# A helical minibinder against a BsuPI domain protein

The starting design is a 63-residue minibinder with three helices, modelled against an intracellular proteinase inhibitor BsuPI domain-containing protein from Bacillaceae.

Target sequence, possibly one domain of the protein: MLSRRIFIVCLLFFLSGCTSNDQQSIINHHADALLTKTNELQFRFQLNDKVLLEEEAYVIKVNIHNKELALALGADEIFYGNENGQAVEVIEPEGNKDFFIYMEPIPLQKDLHVFDIENMIENQAVSIEIINNEHSVAKGYLTHFSSQL

Starting design: REKRRMTPEEREEFRRTRRRYKRLYEKYRDRDPELIELFREEYYRFKEKAKEKFGEEDFLAAQ

Predicted structure:
């Protein structure tokens, strides 16, 4: 009786343990937003090379957790890499095992002060989620902001 | 093409100046719209001078 309960708990724990360490997948000091010279917001991040398997299809879901930023972007959820989503550029530098992900810039529909955007980003206004077959394989927040303006 | 890299001291001074403008924005954002717009214009001129002197790559990296 008791040994079967312990076995079931251990099995579930091992299966669940695979998802507890996915914060290592998005490299935080390279997870940023760029304000372009043409008032667009571009999301960029670096992934551990173990997240993306060759021949697999991935969708990137961006969640906007700040209401003013979501209104300025025109959505609180933005999809990249799917059939009707925004474009993604994947850069794999020679000799580097990590991927750089550069997403298509999105025009801001209203002016936001650069320091307001910076504060929003620093307060976790934007999260990135990598999805394969409806399963989340990586998640993280943008942590840095820079401006071409 | 005559742009040079920022020294560590110049990068710190750029960041210090940027923080000063951010503090001014936070202080006056709800109190004085005309002053905020003046500070925005001064901040833009400061950044343009930095881009002319150091180039885009160093300018972005300093932020």

Binder helix 1 lies against a short, acidic helical stretch of the target. Binder R18, Y21, K22 and Y25, with Y43 from helix 2, surround target F115, while binder R18, K22 and R29 pair with nearby carboxylates. Helices 2 and 3 and the binder's tail meet the target's C-terminal segment, S146 to L149.

All structures here are computed, and every effect on binding is a judgment drawn from the modelled interface, not a measurement.

## The target's C-terminus and the surroundings of F115

Trial 1 replaces K with R at position 51, for a predicted gain. The arginine keeps the lysine's hydrogen bond to the backbone of target Q148 and also rests against target K37, despite their like charges. Its broad guanidinium group may suit this exposed backbone, although the contacts do not clearly explain the gain: binder R18 and L60 both lose some packing. This variant becomes the working design.

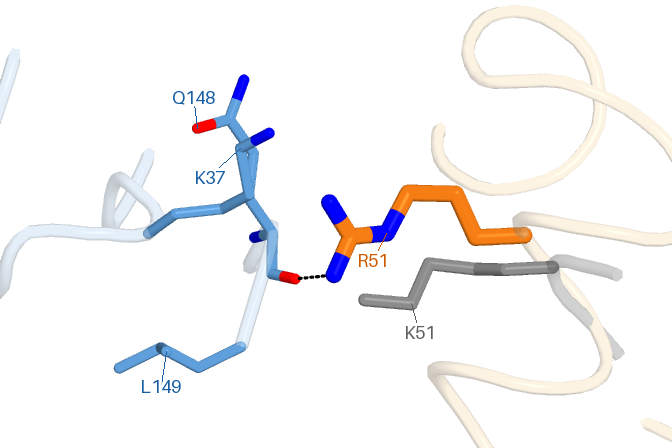
K to R at position 51, with the old side chain gray, the new one orange, and target K37, Q148 and L149 blue. Throughout, dashed lines are the polar contacts of just the one model drawn; a bond that most other predictions lack is treated as absent in the text.

In trial 2, I to F at position 36 brings a large predicted loss. The isoleucine has no steady target contact, and the phenylalanine only grazes target H113. Meanwhile binder Y21 loses its packing against target F115, binder K47 its packing against target L149, and binder R40 a salt bridge to target D111. The larger ring probably unsettles its neighbors.

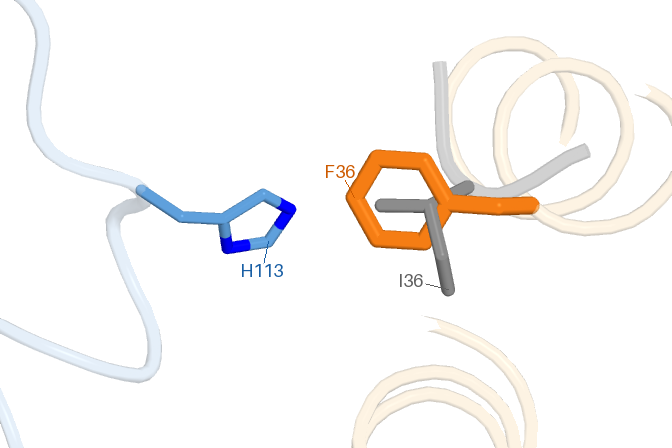
I to F at position 36, beside target H113.

Trial 3, Y to N at position 25, is predicted to weaken binding greatly. The tyrosine lies across target H113, F115 and D116 and donates a hydrogen bond to D116. With asparagine, the binder cannot be placed reliably. A short amide can form hydrogen bonds, but it presumably lacks the reach and flat surface needed here.

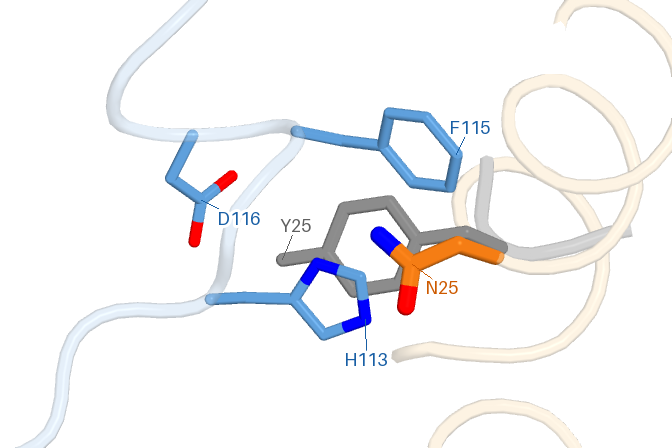
Y to N at position 25, laid onto the earlier pose, with target H113, F115 and D116.

Trial 4 combines Y to L at position 21, R to S at position 40, Y to H at position 43 and Y to K at position 44, and the result is a predicted loss. Binder L21 and H43 still meet target F115, but H43 lacks the tyrosine's contact with target V114. The serine gives up the salt bridge to target D111, and the lysine loses the packing against target L149. Thinner contact around F115 is a plausible cause, though no single replacement can be blamed.

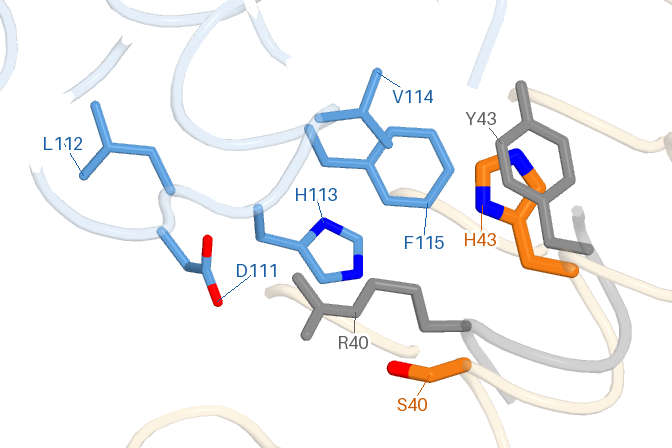
Y to H at position 43 and R to S at position 40, with target D111 through F115.

Trial 5 changes Y to E at position 44, and predicted binding falls steeply. The tyrosine covers target L149, whereas the glutamate variant has no dependable placement. Both charged residues tried here appear in poorer variants, which suggests that the leucine prefers a broad, largely nonpolar partner.

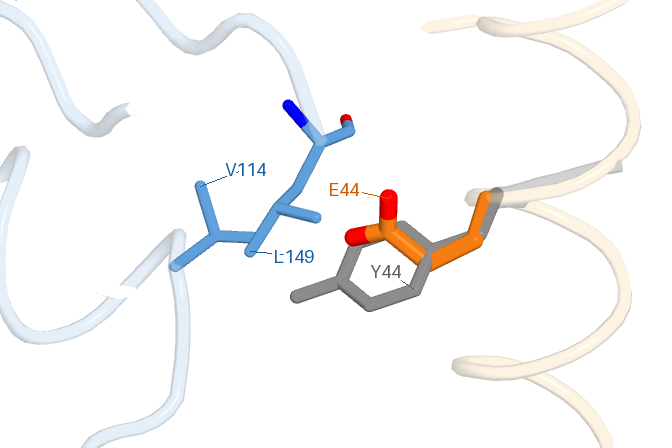
Y to E at position 44, laid onto the earlier pose, with target V114 and L149.

## The acidic rim

Trial 6 makes four replacements: R to G at position 18, Y to W at position 21, I to E at position 36 and Y to W at position 43. Together they give a large predicted loss. In the working design, R18 pairs with target E118 and both tyrosines meet target F115; the variant's position on the target is uncertain. Glycine removes a charge and favors helices poorly, and the tryptophans may crowd F115, but these effects cannot be separated.

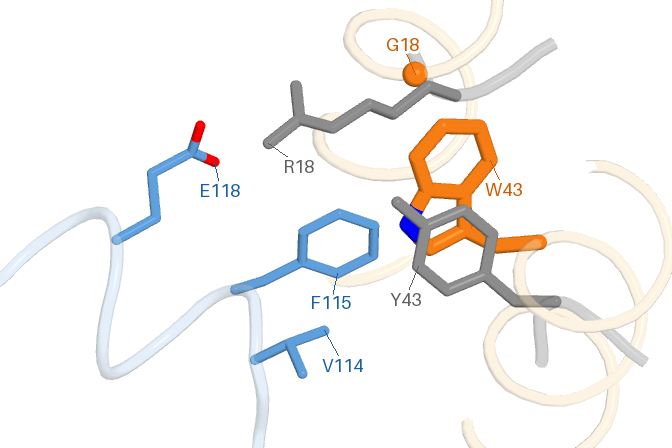
Y to W at position 43 and R to G at position 18, with target V114, F115 and E118.

Trial 7, R to K at position 18, is predicted to strengthen binding. The lysine retains the salt bridge to target E118 and adds packing against target F115, although binder K47 loses its packing against target L149. Lysine seems well proportioned to lay its methylene groups on the ring while its amine reaches the acid. K18 joins R51 in the working design.

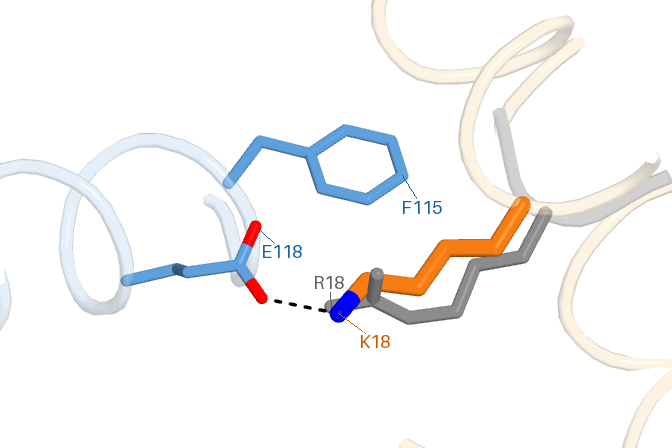
R to K at position 18, with target F115 and E118.

In trial 8, Y to M at position 21, R to Q at position 40, F to Y at position 59 and L to A at position 60 produce a large predicted loss. Beforehand, binder Y21 meets target F115, binder R40 engages target D111 and H113, and binder L60 rests on target L34, while binder F59 makes only glancing contact. No trustworthy arrangement emerges afterward. Losing a charge pair and nonpolar surface together may be responsible.

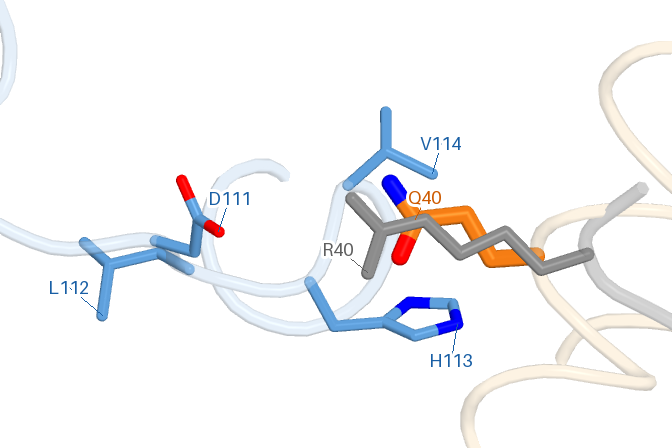
R to Q at position 40, with target D111 through V114.

## The binder's tail and the interface margins

Trial 9 replaces A with S at position 61, leaving predicted binding essentially unchanged. Neither side chain makes steady contact with the target, so the added hydroxyl apparently has little to do. The working design keeps alanine.

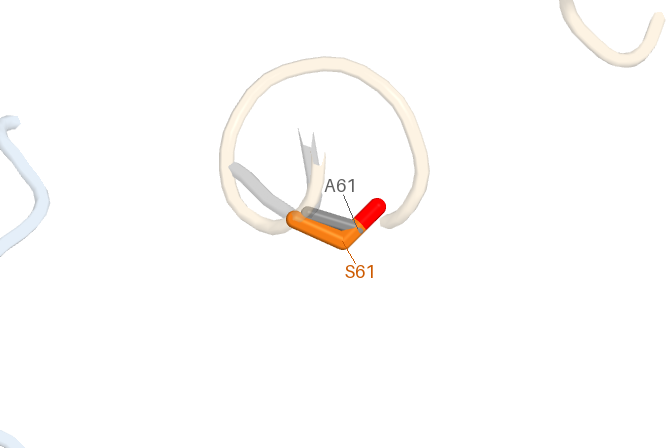
A to S at position 61, with no target residue close enough to draw.

Trial 10, Q to S at position 63, gives a predicted loss. Serine preserves the hydrogen bond to the backbone of target S147 but lacks glutamine's packing against target S146. Binder E56 also loses a hydrogen bond to target Q148, while binder K47 regains packing against target L149. The glutamine's length seems to matter along with its polarity.

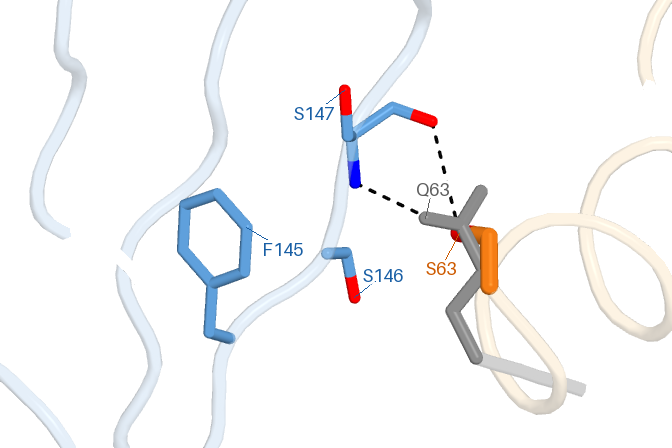
Q to S at position 63, with target F145, S146 and S147.

Trial 11 combines R to K at position 29, L to K at position 38, F to V at position 59 and A to S at position 61, and the result is a predicted gain. At position 29, a salt bridge to target D116 fades to a light touch, and none of the other new side chains contacts the target steadily. Elsewhere, binder R51 is no longer close to the like charge of target K37 and adds hydrogen bonds to the backbone of target S147 and L149, while binder E56 loses its bond to target Q148. The benefit may be indirect, and it cannot be assigned to one replacement. All four enter the working design.

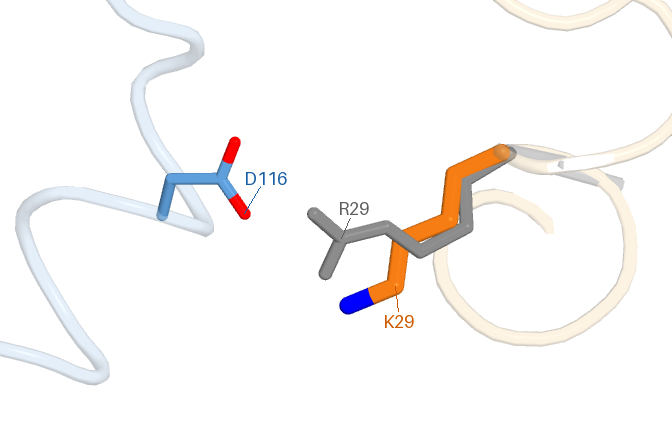
R to K at position 29, with target D116.

## The aromatic cluster and the patch at target L34

Trial 12 introduces Y to L at position 25, Y to V at position 43, K to R at position 47 and L to F at position 60, which are predicted to weaken binding sharply. The original tyrosines flank target F115, the lysine bonds to the backbone of target L149, and the leucine fits against target L34, S147 and Q148. The variant cannot be positioned with confidence. Removal of Y25 is a likely contributor, given trial 3, though the others may share responsibility.

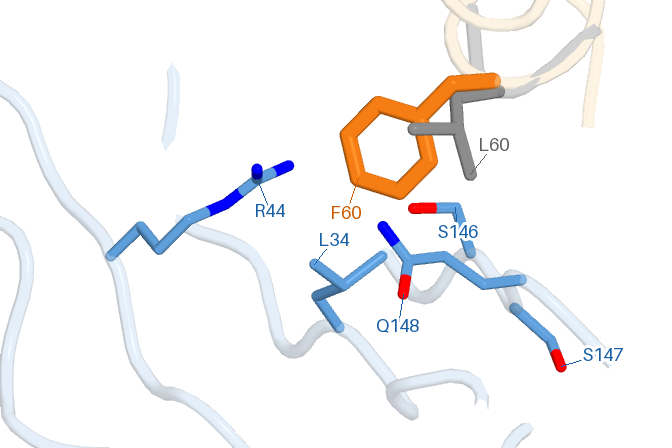
L to F at position 60, laid onto the earlier pose, with target L34, R44 and S146 through Q148.

In trial 13, R to P at position 40, Y to F at position 43, L to Q at position 60 and Q to V at position 63 bring a large predicted loss. Binder P40 and F43 both meet target F115, but the salt bridge to target D111 disappears. Binder Q60 retains only target L34, and binder V63 loses the glutamine's hold on target S146 and S147. Binder R51 also sheds much of its contact, although binder K29 now pairs with target D116. Proline may additionally distort helix 2, since it cannot donate a backbone hydrogen bond.

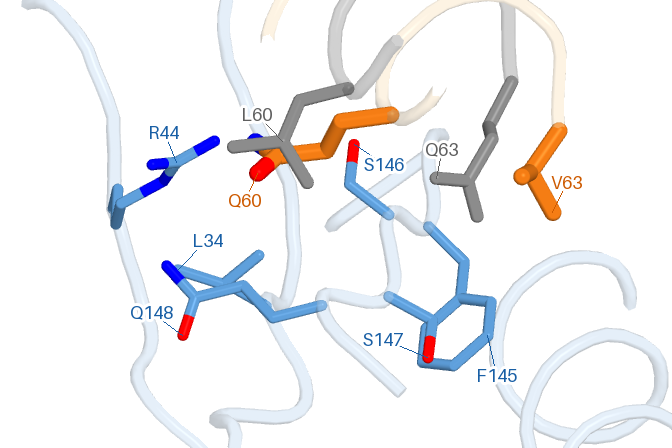
L to Q at position 60 and Q to V at position 63, with target L34, R44 and F145 through Q148.

## Charged side chains along the interface

Trial 14 changes K to Y at position 22, and the predicted loss is large. The lysine lies against target F115, forms salt bridges with target E118 and E122, and donates a hydrogen bond to target N119. With tyrosine, no convincing complex appears. A rigid, neutral ring probably cannot stand in for a flexible cation among these acids.

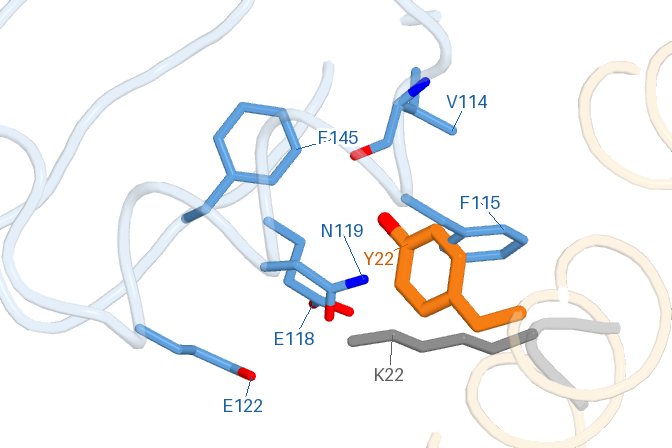
K to Y at position 22, laid onto the earlier pose, with target residues including F115, E118, N119 and E122.

Trial 15, E to T at position 56, is predicted to be about neutral. The glutamate only brushes target Q148, and the threonine has no steady partner. Binder R51 loses its bonds to target S147 and L149 without evident cost, which cautions against crediting those bonds for trial 11. The replacement is not kept.

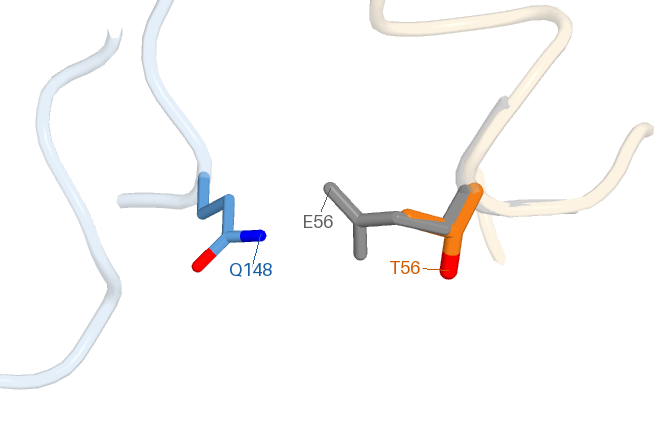
E to T at position 56, with target Q148.

Trial 16 joins K to I at position 22, K to Q at position 29, E to Q at position 56 and L to K at position 60, and predicted binding becomes far weaker. The original K29 and E56 touch the target only lightly, whereas binder K22 and L60 are closely engaged. The variant's placement is too uncertain to read contacts from. Loss of the charge at position 22 would fit trial 14, and a new charge beside target L34 may add to the cost.

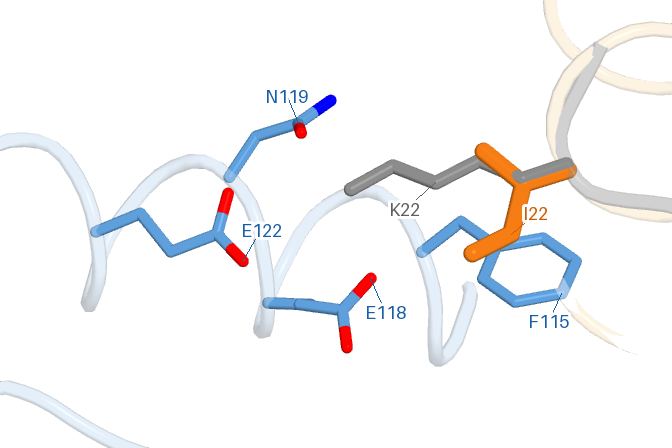
K to I at position 22, laid onto the earlier pose, with target F115, E118, N119 and E122.

Trial 17 replaces K with L at position 47, with no appreciable change in predicted binding. A hydrogen bond to the backbone of target L149 gives way to faint contact, and binder R51 loses its bond to target S147 and its packing against target Q148. The lysine's bond appears dispensable, but the working design retains K47.

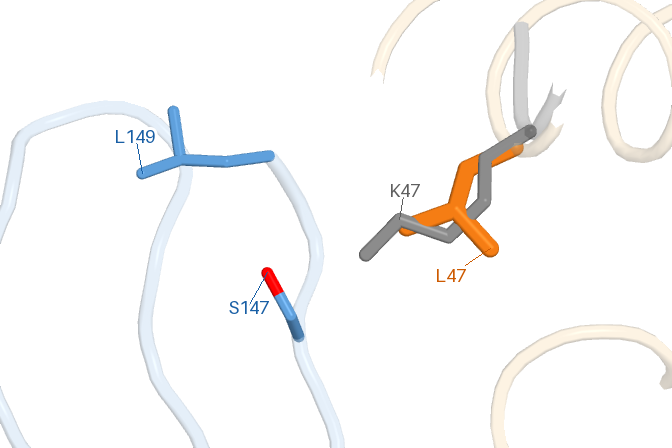
K to L at position 47, with target S147 and L149.

## The whole interface

The best design is the one from trial 11. It carries K18, K29, K38, R51, V59 and S61, has a confidently modelled interface, and shows a large predicted gain over the start.

Final design: REKRRMTPEEREEFRRTKRRYKRLYEKYKDRDPELIEKFREEYYRFKEKAREKFGEEDVLSAQ

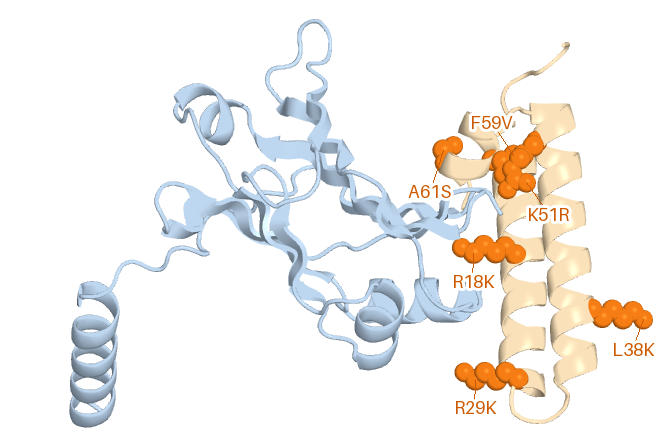
The final complex, with the target pale blue, the binder pale orange, and side chains that differ from the start as orange spheres.

The predictions favor a binder that encloses target F115 with aromatic rings and lysine chains while offering positive charge to the surrounding acids. Single replacements give the clearest support to binder K18 and K22, facing target E118 and E122, and to binder Y25, spanning target H113, F115 and D116. Binder Y21, Y43 and R40 complete this patch, though they are tested only in combinations.

At the target's C-terminus, the predictions favor tyrosine at binder position 44, arginine at 51 and glutamine at 63, with less direct support for leucine at 60. Binder positions 47, 56 and 61 tolerate the single replacements tried. The changes to avoid, by the same predictions, are removing the charge at 22, shrinking the ring at 25 to a short polar group, adding aromatic bulk at 36, placing an acid at 44 and shortening the side chain at 63.